Biochemist: The target is a HAD superfamily hydrolase (TIGR01509 family) from Paenochrobactrum.

Target sequence: MMHKPELVIFDCDGVLIDSEILSSRTLSEALRRANVDLSPMDVHLHFTGKSERDIRRICEDEYGLTDTDAVFSSWHETLYEAFAVDLMPMDGMPDLVRSLQVKKSVASNSRNERLLLSLGRTVLWESLAPHVYGADSVKNPKPAPDLLLHCAAQHKVKPEASIMIDDSPHGISAAVAAGMMPVGFIDLNDPRPNREIILRKAGAAHIAKGAEELREILRILGCRFDEAEHLHG

Starting minibinder: NSEKKFKRVLLQSKFLLKITKDEEDKKILREIIKLLEKKEYSKLSKLGTKIIANQKKKGGSNEAMIFLAKMFKKIMKEKEKQ

The predicted pose of the binder on its target:
């Protein structure tokens, strides 16, 4: 039986913000300039959900990248420009997060600086700061449980009273390892195949396709929402 | 509403201060936070111009500081048009 939820932890990219295509496109461009020919779809399939530390290692070990610091510094420049111009919150997520009546946290394999420069641009920041934690807040990123356990500790909540929402098998695996309720999130516009199967194989107990299904799953799990604020808008 | 946007920038500034290790940057962030809390937005805008110029001299190494500076300067421009 699920404990009454006391904390909901959100992944950022692909859950709160519609950033994964921007990240994949800009990283593909940076890698191509360094003679690593990976398309945006290759990048999205192989790297989305991983920490930058792990992505760098793979680029060096499997693709022979040699000027990694310069390439990734150049990528960050174009990535943050793309965020400034094109980044939008995930459809329905601002209303969901604002109205959700529980402690909230963000756990992302992105660096804290990137989270400020992406999530921090959106109205979601007001609902989630200061409990926004990137990979550089802990020793081991997702799929290790460290980041999720850190979130729970900051709120003084037990893992068994915590829900983790993630669109990546890494985050689902981290939730299982932490003893938290794993909820898989699927962006309806994600072009990658087999998302539900992948997330269930990683251990997702529930799958939400978009924000409206996520709201209903959170209600089933015992969360409450403040519905009065939506009458105005 | 410019006041709501400045409140967001205050939250952003406090987050950046928490994750910043460089002592010189911490001093600048504390001043940003002080000016935001006192609503001294003209002084904040002048500080923002200085931050952008100084970070460009360093080769643009602190994207988050530049982000904050651009945000409160943008909000000031919007406020002046109302």
């Amino acid at each position: 039986m699920m404990h009454k939820p006391e904390l909901v932890i959100f992944d950022c990219d692909g859950v709160l913000i519609d950033s994964e295509i921007l990240s994949s496109r800009t990283l593909s461009e940076a890698l191509r300039r360094a003679n690593v020919d990976l398309s945006p779809m290759d990048v999205h399939l192989h790297f989305t959900g991983k920490s930058e530390r792990d992505i760098r290692r793979i680029c060096e070990d499997e693709y022979g990248l040699t000027d990694t610091d310069a390439v990734f510094s150049s990528w960050h420049e174009t990535l943050y420009e793309a965020f400034a111009v094109d980044l939008m919150p995930m459809d329905g997520m601002p209303d969901l997060v604002r109205s959700l009546q529980v402690k909230k946290s963000v756990a992302s394999n992105s660096r804290n600086e990137r989270l400020l420069l992406s999530l921090g641009r959106t109205v979601l920041w007001e609902s989630l700061a200061p409990h926004v934690y990137g990979a550089d807040s802990v020793k081991n990123p997702k799929p290790a449980p460290d980041l999720l356990l850190h979130c729970a500790a900051q709120h003084k909540v037990k893992p068994e009273a915590s829900i983790m929402i993630d669109d990546s098998p890494h985050g689902i695996s981290a939730a299982v390892a932490a003893g938290m309720m794993p909820v898989g999130f699927i962006d309806l516009n994600d072009p990658r195949p087999n998302r539900e199967i992948i997330l269930r194989k990683a251990g997702a107990a529930h799958i939400a396709k978009g924000a409206e299904e996520l709201r209903e799953i959170l209600r089933i799990l015992g969360c409450r929402f403040d519905e009065a604020e939506h009458l105005h808008g | 509403n410019s006041e709501k946007k400045f409140k967001r920038v205050l939250l952003q500034s406090k987050f950046l201060l928490k994750i910043t290790k460089d002592e010189e940057d911490k001093k600048i962030l504390r001043e940003i936070i002080k000016l935001l809390e006192k609503k001294e937005y003209s002084k904040l805008s002048k500080l923002g111009t200085k931050i952008i110029a100084n970070q460009k001299k360093k080769g643009g190494s602190n994207e988050a500081m530049i982000f904050l500076a651009k945000m409160f300067k943008k909000i000031m421009k919007e406020k002046e048009k109302q």

Structural biologist: Every structure and every verdict on binding here comes from computation, with nothing measured.

Biochemist: What happens when the binder's Arg8 goes to Lys and Ala64 to Leu?

Structural biologist: The pair is predicted to weaken binding greatly, leaving no reliable placement on the target. Arg8, in helix 1, originally lies against the target's Val123 and forms a salt bridge with Glu126. Ala64, in helix 4, hydrogen-bonds through its backbone to the target's Glu113. Lysine keeps the charge with less reach, and leucine adds bulk, but either could be responsible.

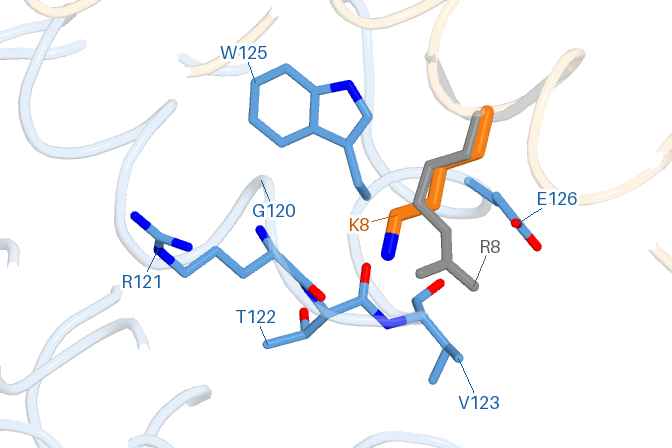
Arg8 to Lys, overlaid on the earlier pose near Val123 and Glu126, with the old side chain gray, the new one orange and target residues blue. Here and below, any dashes link polar atoms that lie close in one sampled model; the discussion ignores those that don't recur across predictions.

Biochemist: How about Leu11 to Phe with Glu63 to Ala?

Structural biologist: This design underperforms badly in silico, and its position is uncertain. In the starting binder, Leu11 rests against the target's Glu126 and Glu63 against Tyr80. One side chain grows while the other shrinks, and their effects can't be separated here.

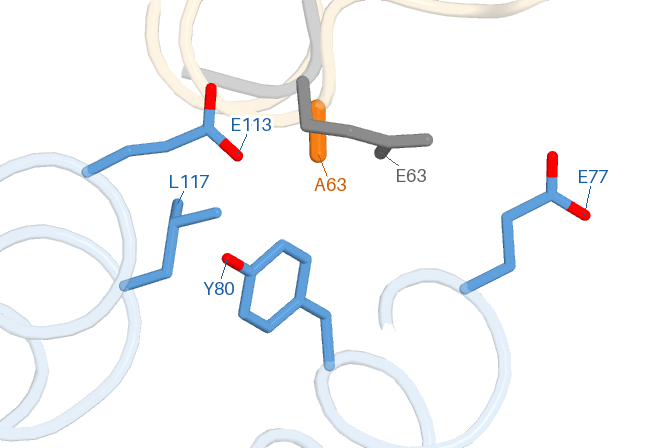
Glu63 to Ala, with the target's Tyr80 and Glu113.

Biochemist: Suppose helix 1 takes Lys4 to Tyr, Arg8 to Leu, Leu11 to Val and Phe15 to Arg.

Structural biologist: It is predicted to bind far more weakly, without a trustworthy arrangement. Lys4 only grazes the target's Glu126, but Phe15 sits among Asn112, Leu116, Trp125 and Val132. A charge in that largely nonpolar patch is plausibly costly, though Arg8's salt bridge and Leu11 are given up too.

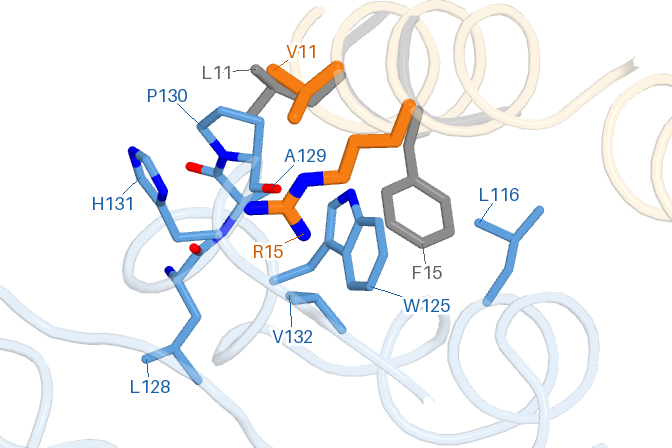
Phe15 to Arg and Leu11 to Val, overlaid on the earlier pose near Leu116, Trp125 and Val132.

Biochemist: And Phe67 to Glu alone?

Structural biologist: Predicted binding weakens sharply, and no dependable complex emerges. From helix 4, Phe67 covers the target's Leu116, Leu117 and Arg121. Glutamate might pair with the arginine, but it is presumably a poor partner for the leucines. The starting sequence remains the working design.

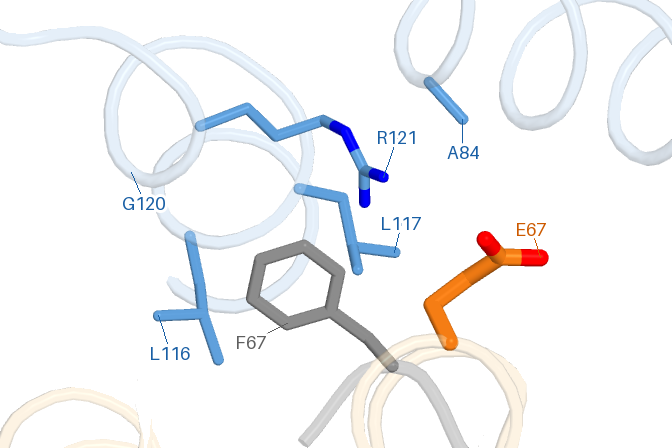
Phe67 to Glu, with the target's Leu116, Leu117 and Arg121.

Biochemist: What does Leu16 to Ala do?

Structural biologist: It outperforms the start in silico and becomes the working design. Leu16, in helix 1, presses against the target's Leu116, whereas alanine just brushes it. Meanwhile the binder's Glu63 gains contact with Glu113. The smaller side chain may let the helices settle more comfortably.

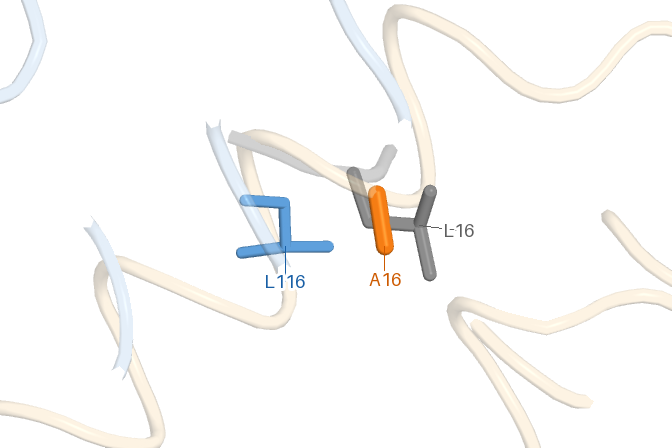
Leu16 to Ala, beside the target's Leu116.

Biochemist: Then what about taking that Ala16 to Met?

Structural biologist: That is predicted to weaken binding considerably. Methionine restores fuller contact with the target's Leu116, but the binder's Glu63 loses Glu113. With leucine and methionine both behind alanine, I infer that bulk here interferes with the fit elsewhere. Ala16 stays.

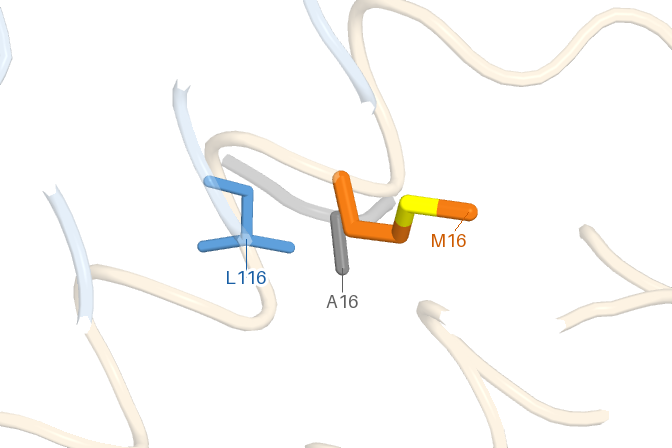
Ala16 to Met, next to the target's Leu116.

Biochemist: Does Asn1 to Ser matter?

Structural biologist: Predicted binding is essentially unchanged. Neither residue, in the loop at the binder's tip, touches the target consistently, so the working design keeps Asn1.

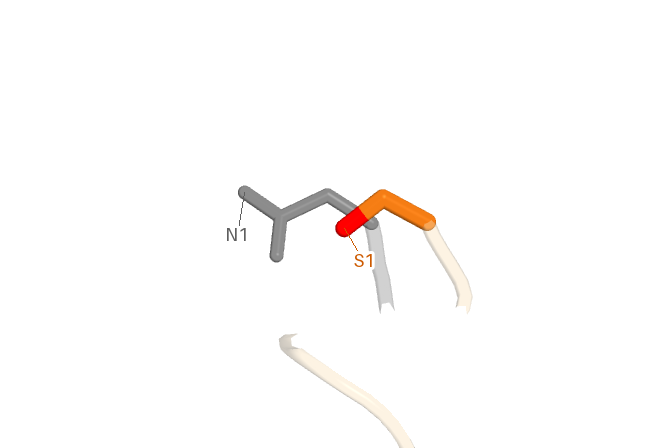
Asn1 to Ser, with no target residue near enough to draw.

Biochemist: How does Ile19 to Trp fare?

Structural biologist: It underperforms the working design in silico. Both side chains reach from helix 1 to the target's Asn112 and Glu113, so the contacts don't explain the drop. The large ring may be awkward beside those polar residues, and Ile19 is retained.

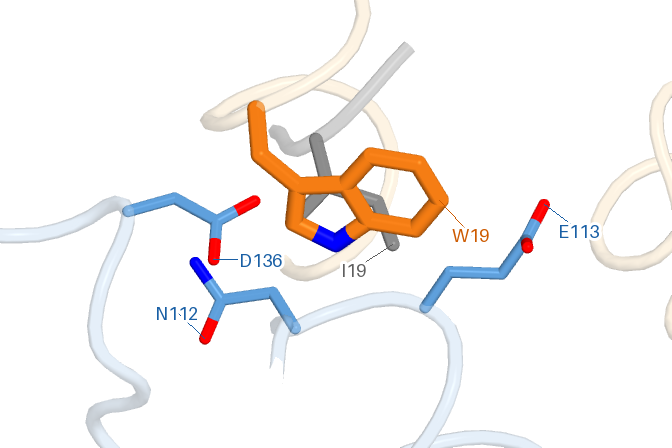
Ile19 to Trp, with the target's Asn112, Glu113 and Asp136.

Biochemist: What comes of Phe67 to Ala?

Structural biologist: The design is predicted to bind much more weakly. Alanine loses the target's Leu116 and scarcely reaches Leu117 and Arg121. The binder's Met71 picks up contact with Arg121, apparently without compensating. Together with the glutamate result, this suggests the patch needs a large hydrophobic side chain.

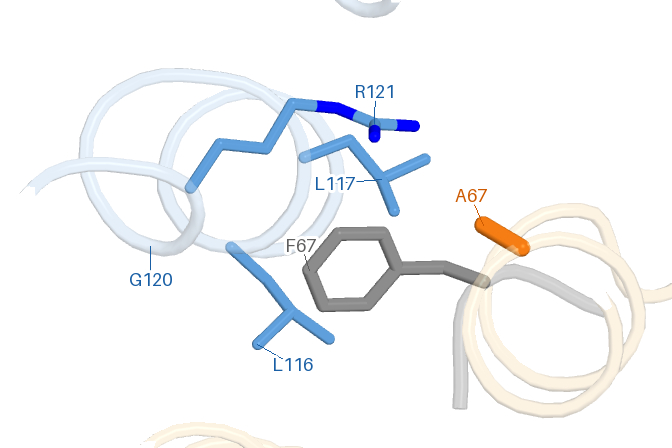
Phe67 to Ala, facing the target's Leu116, Leu117 and Arg121.

Biochemist: What if Lys4 goes to Gln and Arg8 to Ile?

Structural biologist: Together they are predicted to strengthen binding, and both enter the working design. Ile8 gives up the salt bridge and only skims the target's Trp125 and Glu126. However, Gln4 hydrogen-bonds to Glu126, and the binder's Lys18 gains a hydrogen bond to the backbone of Pro130. Those bonds may offset the loss, though neither substitution can be credited alone.

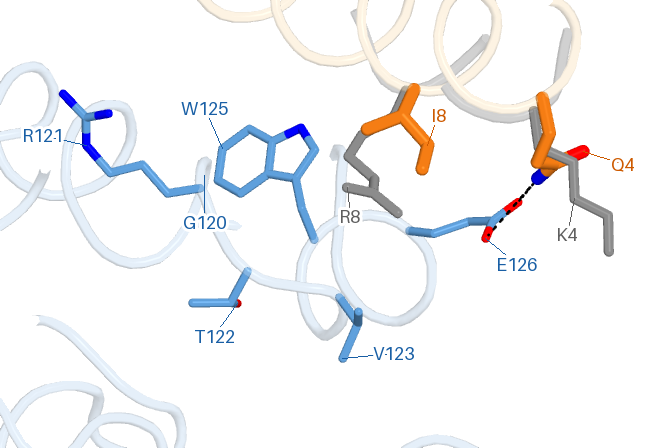
Arg8 to Ile and Lys4 to Gln, near the target's Val123, Trp125 and Glu126.

Biochemist: Take Ile8 to Asn, Phe15 to Leu, Ala16 to Ser and Ile19 to Val.

Structural biologist: That combination falls far behind in silico, with no credible binding geometry. It shrinks the side chains facing the target's Trp125 and Asn112, and adds polarity at binder positions 8 and 16. Reduced hydrophobic coverage is a reasonable guess, but the cause isn't isolated.

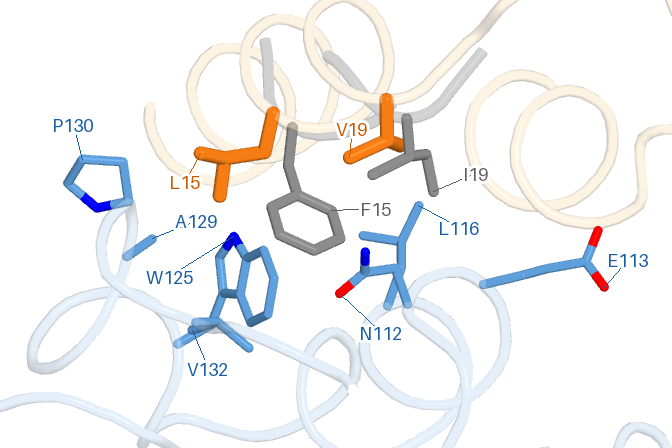
Phe15 to Leu and Ile19 to Val, overlaid on the earlier pose near Asn112, Leu116 and Trp125.

Biochemist: And Leu11 to Phe by itself?

Structural biologist: Predicted binding is much weaker, and the binder finds no convincing position. The spot Leu11 occupies against the target's Glu126 may be too tight for a rigid ring. This substitution could also account for the earlier result with Glu63 to Ala, so alanine there remains unjudged.

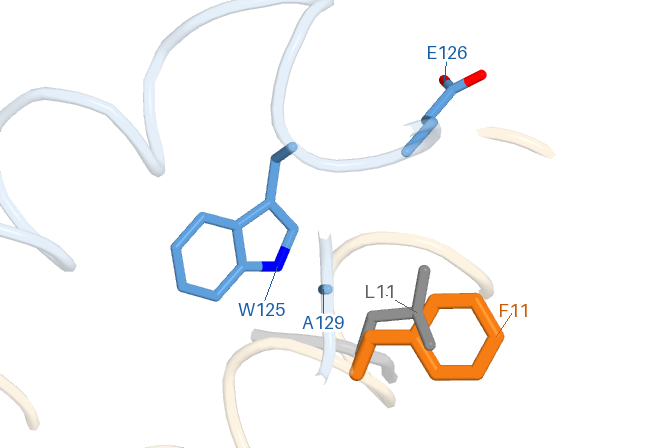
Leu11 to Phe, with the target's Trp125, Glu126 and Ala129.

Biochemist: What about Ile8 to Met, Phe15 to Arg, Ala16 to Gly and Glu63 to Gln?

Structural biologist: This design underperforms heavily in silico, and its contacts can't be read reliably. Arginine again replaces the ring facing the target's Leu116, Trp125 and Val132, and glycine may loosen helix 1. Ile8's light contacts and Glu63's with Tyr80 and Glu113 could be disturbed too, so the blame is unresolved.

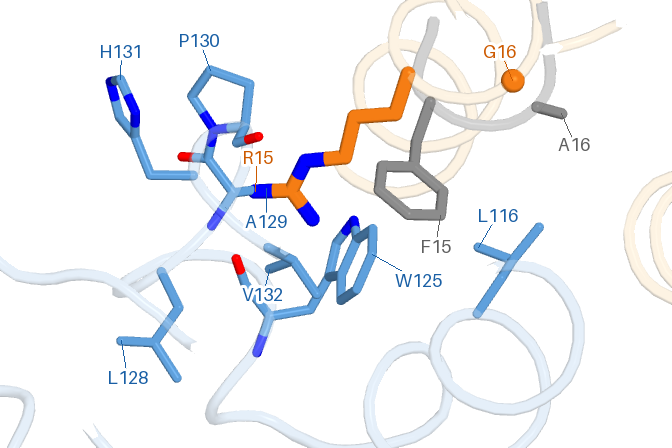
Phe15 to Arg and Ala16 to Gly, overlaid on the earlier pose near Leu116, Trp125 and Val132.

Biochemist: How do Asn1 to Ser, Ile8 to Arg, Phe15 to Tyr and Glu63 to Pro do together?

Structural biologist: The result is predicted to bind more tightly, and all four join the working design. Tyr15 keeps the ring's contacts and adds hydrogen bonds to the target's Asn112 and the backbone of Val132. Arg8 regains the Glu126 salt bridge and lies against Val123 and Trp125. Pro63 touches Tyr80 and Glu113 as glutamate does, without bringing a negative charge near Glu113. Ser1 still makes no lasting contact and is neutral on its own, so the gain probably comes from among the other three.

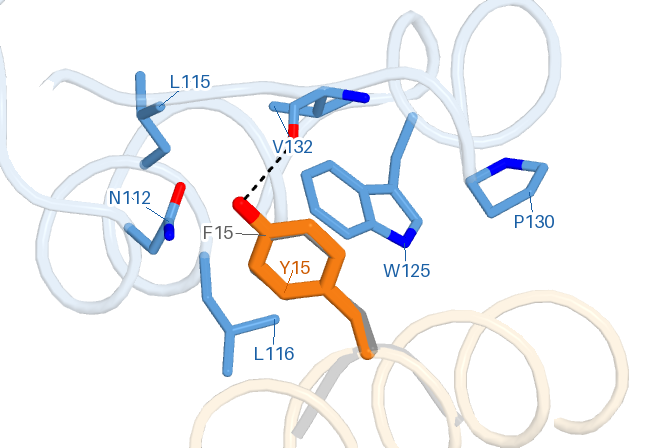
Phe15 to Tyr, with the target's Asn112, Leu116, Trp125 and Val132.

Biochemist: What is the effect of Ala16 to Arg with Ala64 to Lys?

Structural biologist: They are predicted to weaken binding severely, leaving the complex poorly defined. By now both alanines lightly touch the target's Leu116, and Ala64 also brushes Leu117. Long, charged side chains probably suit this close, nonpolar surface poorly, though either one might be enough to disrupt it.

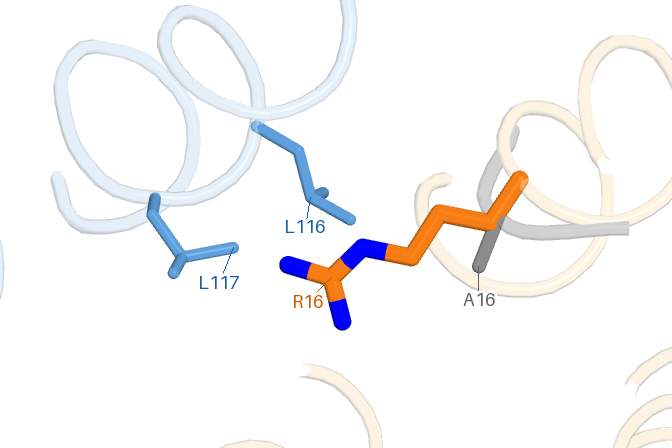
Ala16 to Arg, overlaid on the earlier pose beside Leu116 and Leu117.

Biochemist: And Tyr15 to Gly?

Structural biologist: It underperforms by a wide margin in silico. Glycine keeps none of tyrosine's contacts. The binder's Arg8 also loses the target's Trp125, and Lys18 loses its bond to Pro130. The ring seems to anchor this stretch of helix 1, although glycine's flexibility may contribute. Tyr15 stays.

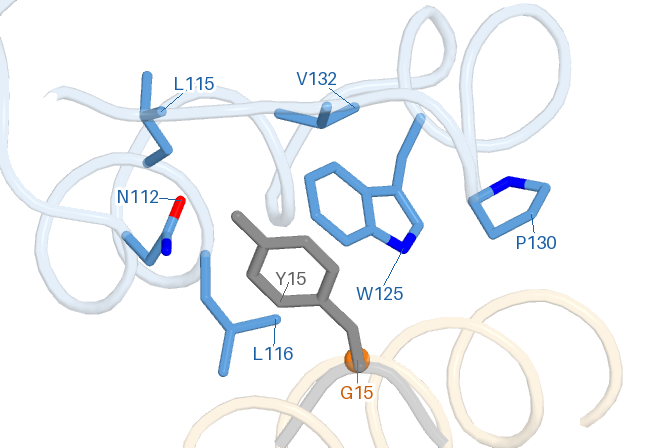
Tyr15 to Gly, with the target's Asn112, Leu116, Trp125 and Val132.

Biochemist: Which design comes out best overall?

Structural biologist: The one carrying Ser1, Gln4, Tyr15, Ala16 and Pro63, with Arg8 restored. It is predicted to bind far more tightly than the start, with a confidently modelled interface.

Final sequence: SSEQKFKRVLLQSKYALKITKDEEDKKILREIIKLLEKKEYSKLSKLGTKIIANQKKKGGSNPAMIFLAKMFKKIMKEKEKQ

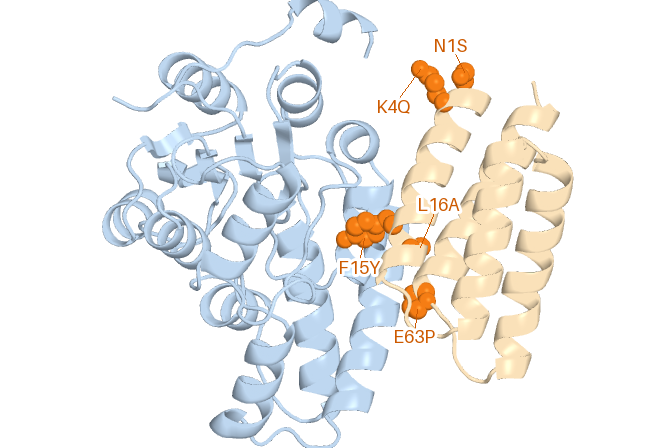
The whole final complex, with the target pale blue, the binder pale orange and side chains that differ from the start as orange spheres.

Biochemist: So what does this target want from a binder?

Structural biologist: The predictions favor two aromatic anchors around the target's Leu116. One is binder position 15, facing Trp125 and Val132, where tyrosine also supplies hydrogen bonds. The other is Phe67, covering Leu117 and Arg121.

Around them, the binder's Arg8 pairs with Glu126, although a design with Gln4 and Ile8 manages without that bridge. The binder's Gln12 lies against Leu116 and Trp125 and hydrogen-bonds to the Gly120 backbone, while Lys18 bonds to the Pro130 backbone. Neither is varied, so their importance is inferred. Ile19 meets the target's Asn112, and Pro63 sits against Tyr80 and Glu113.

The predictions also favor a small side chain at binder position 16 and, less certainly, at 64, where larger ones appear only alongside other substitutions. They argue against bulky rings at 11 and 19, stripping away either anchor, and placing charge against the target's leucine patch.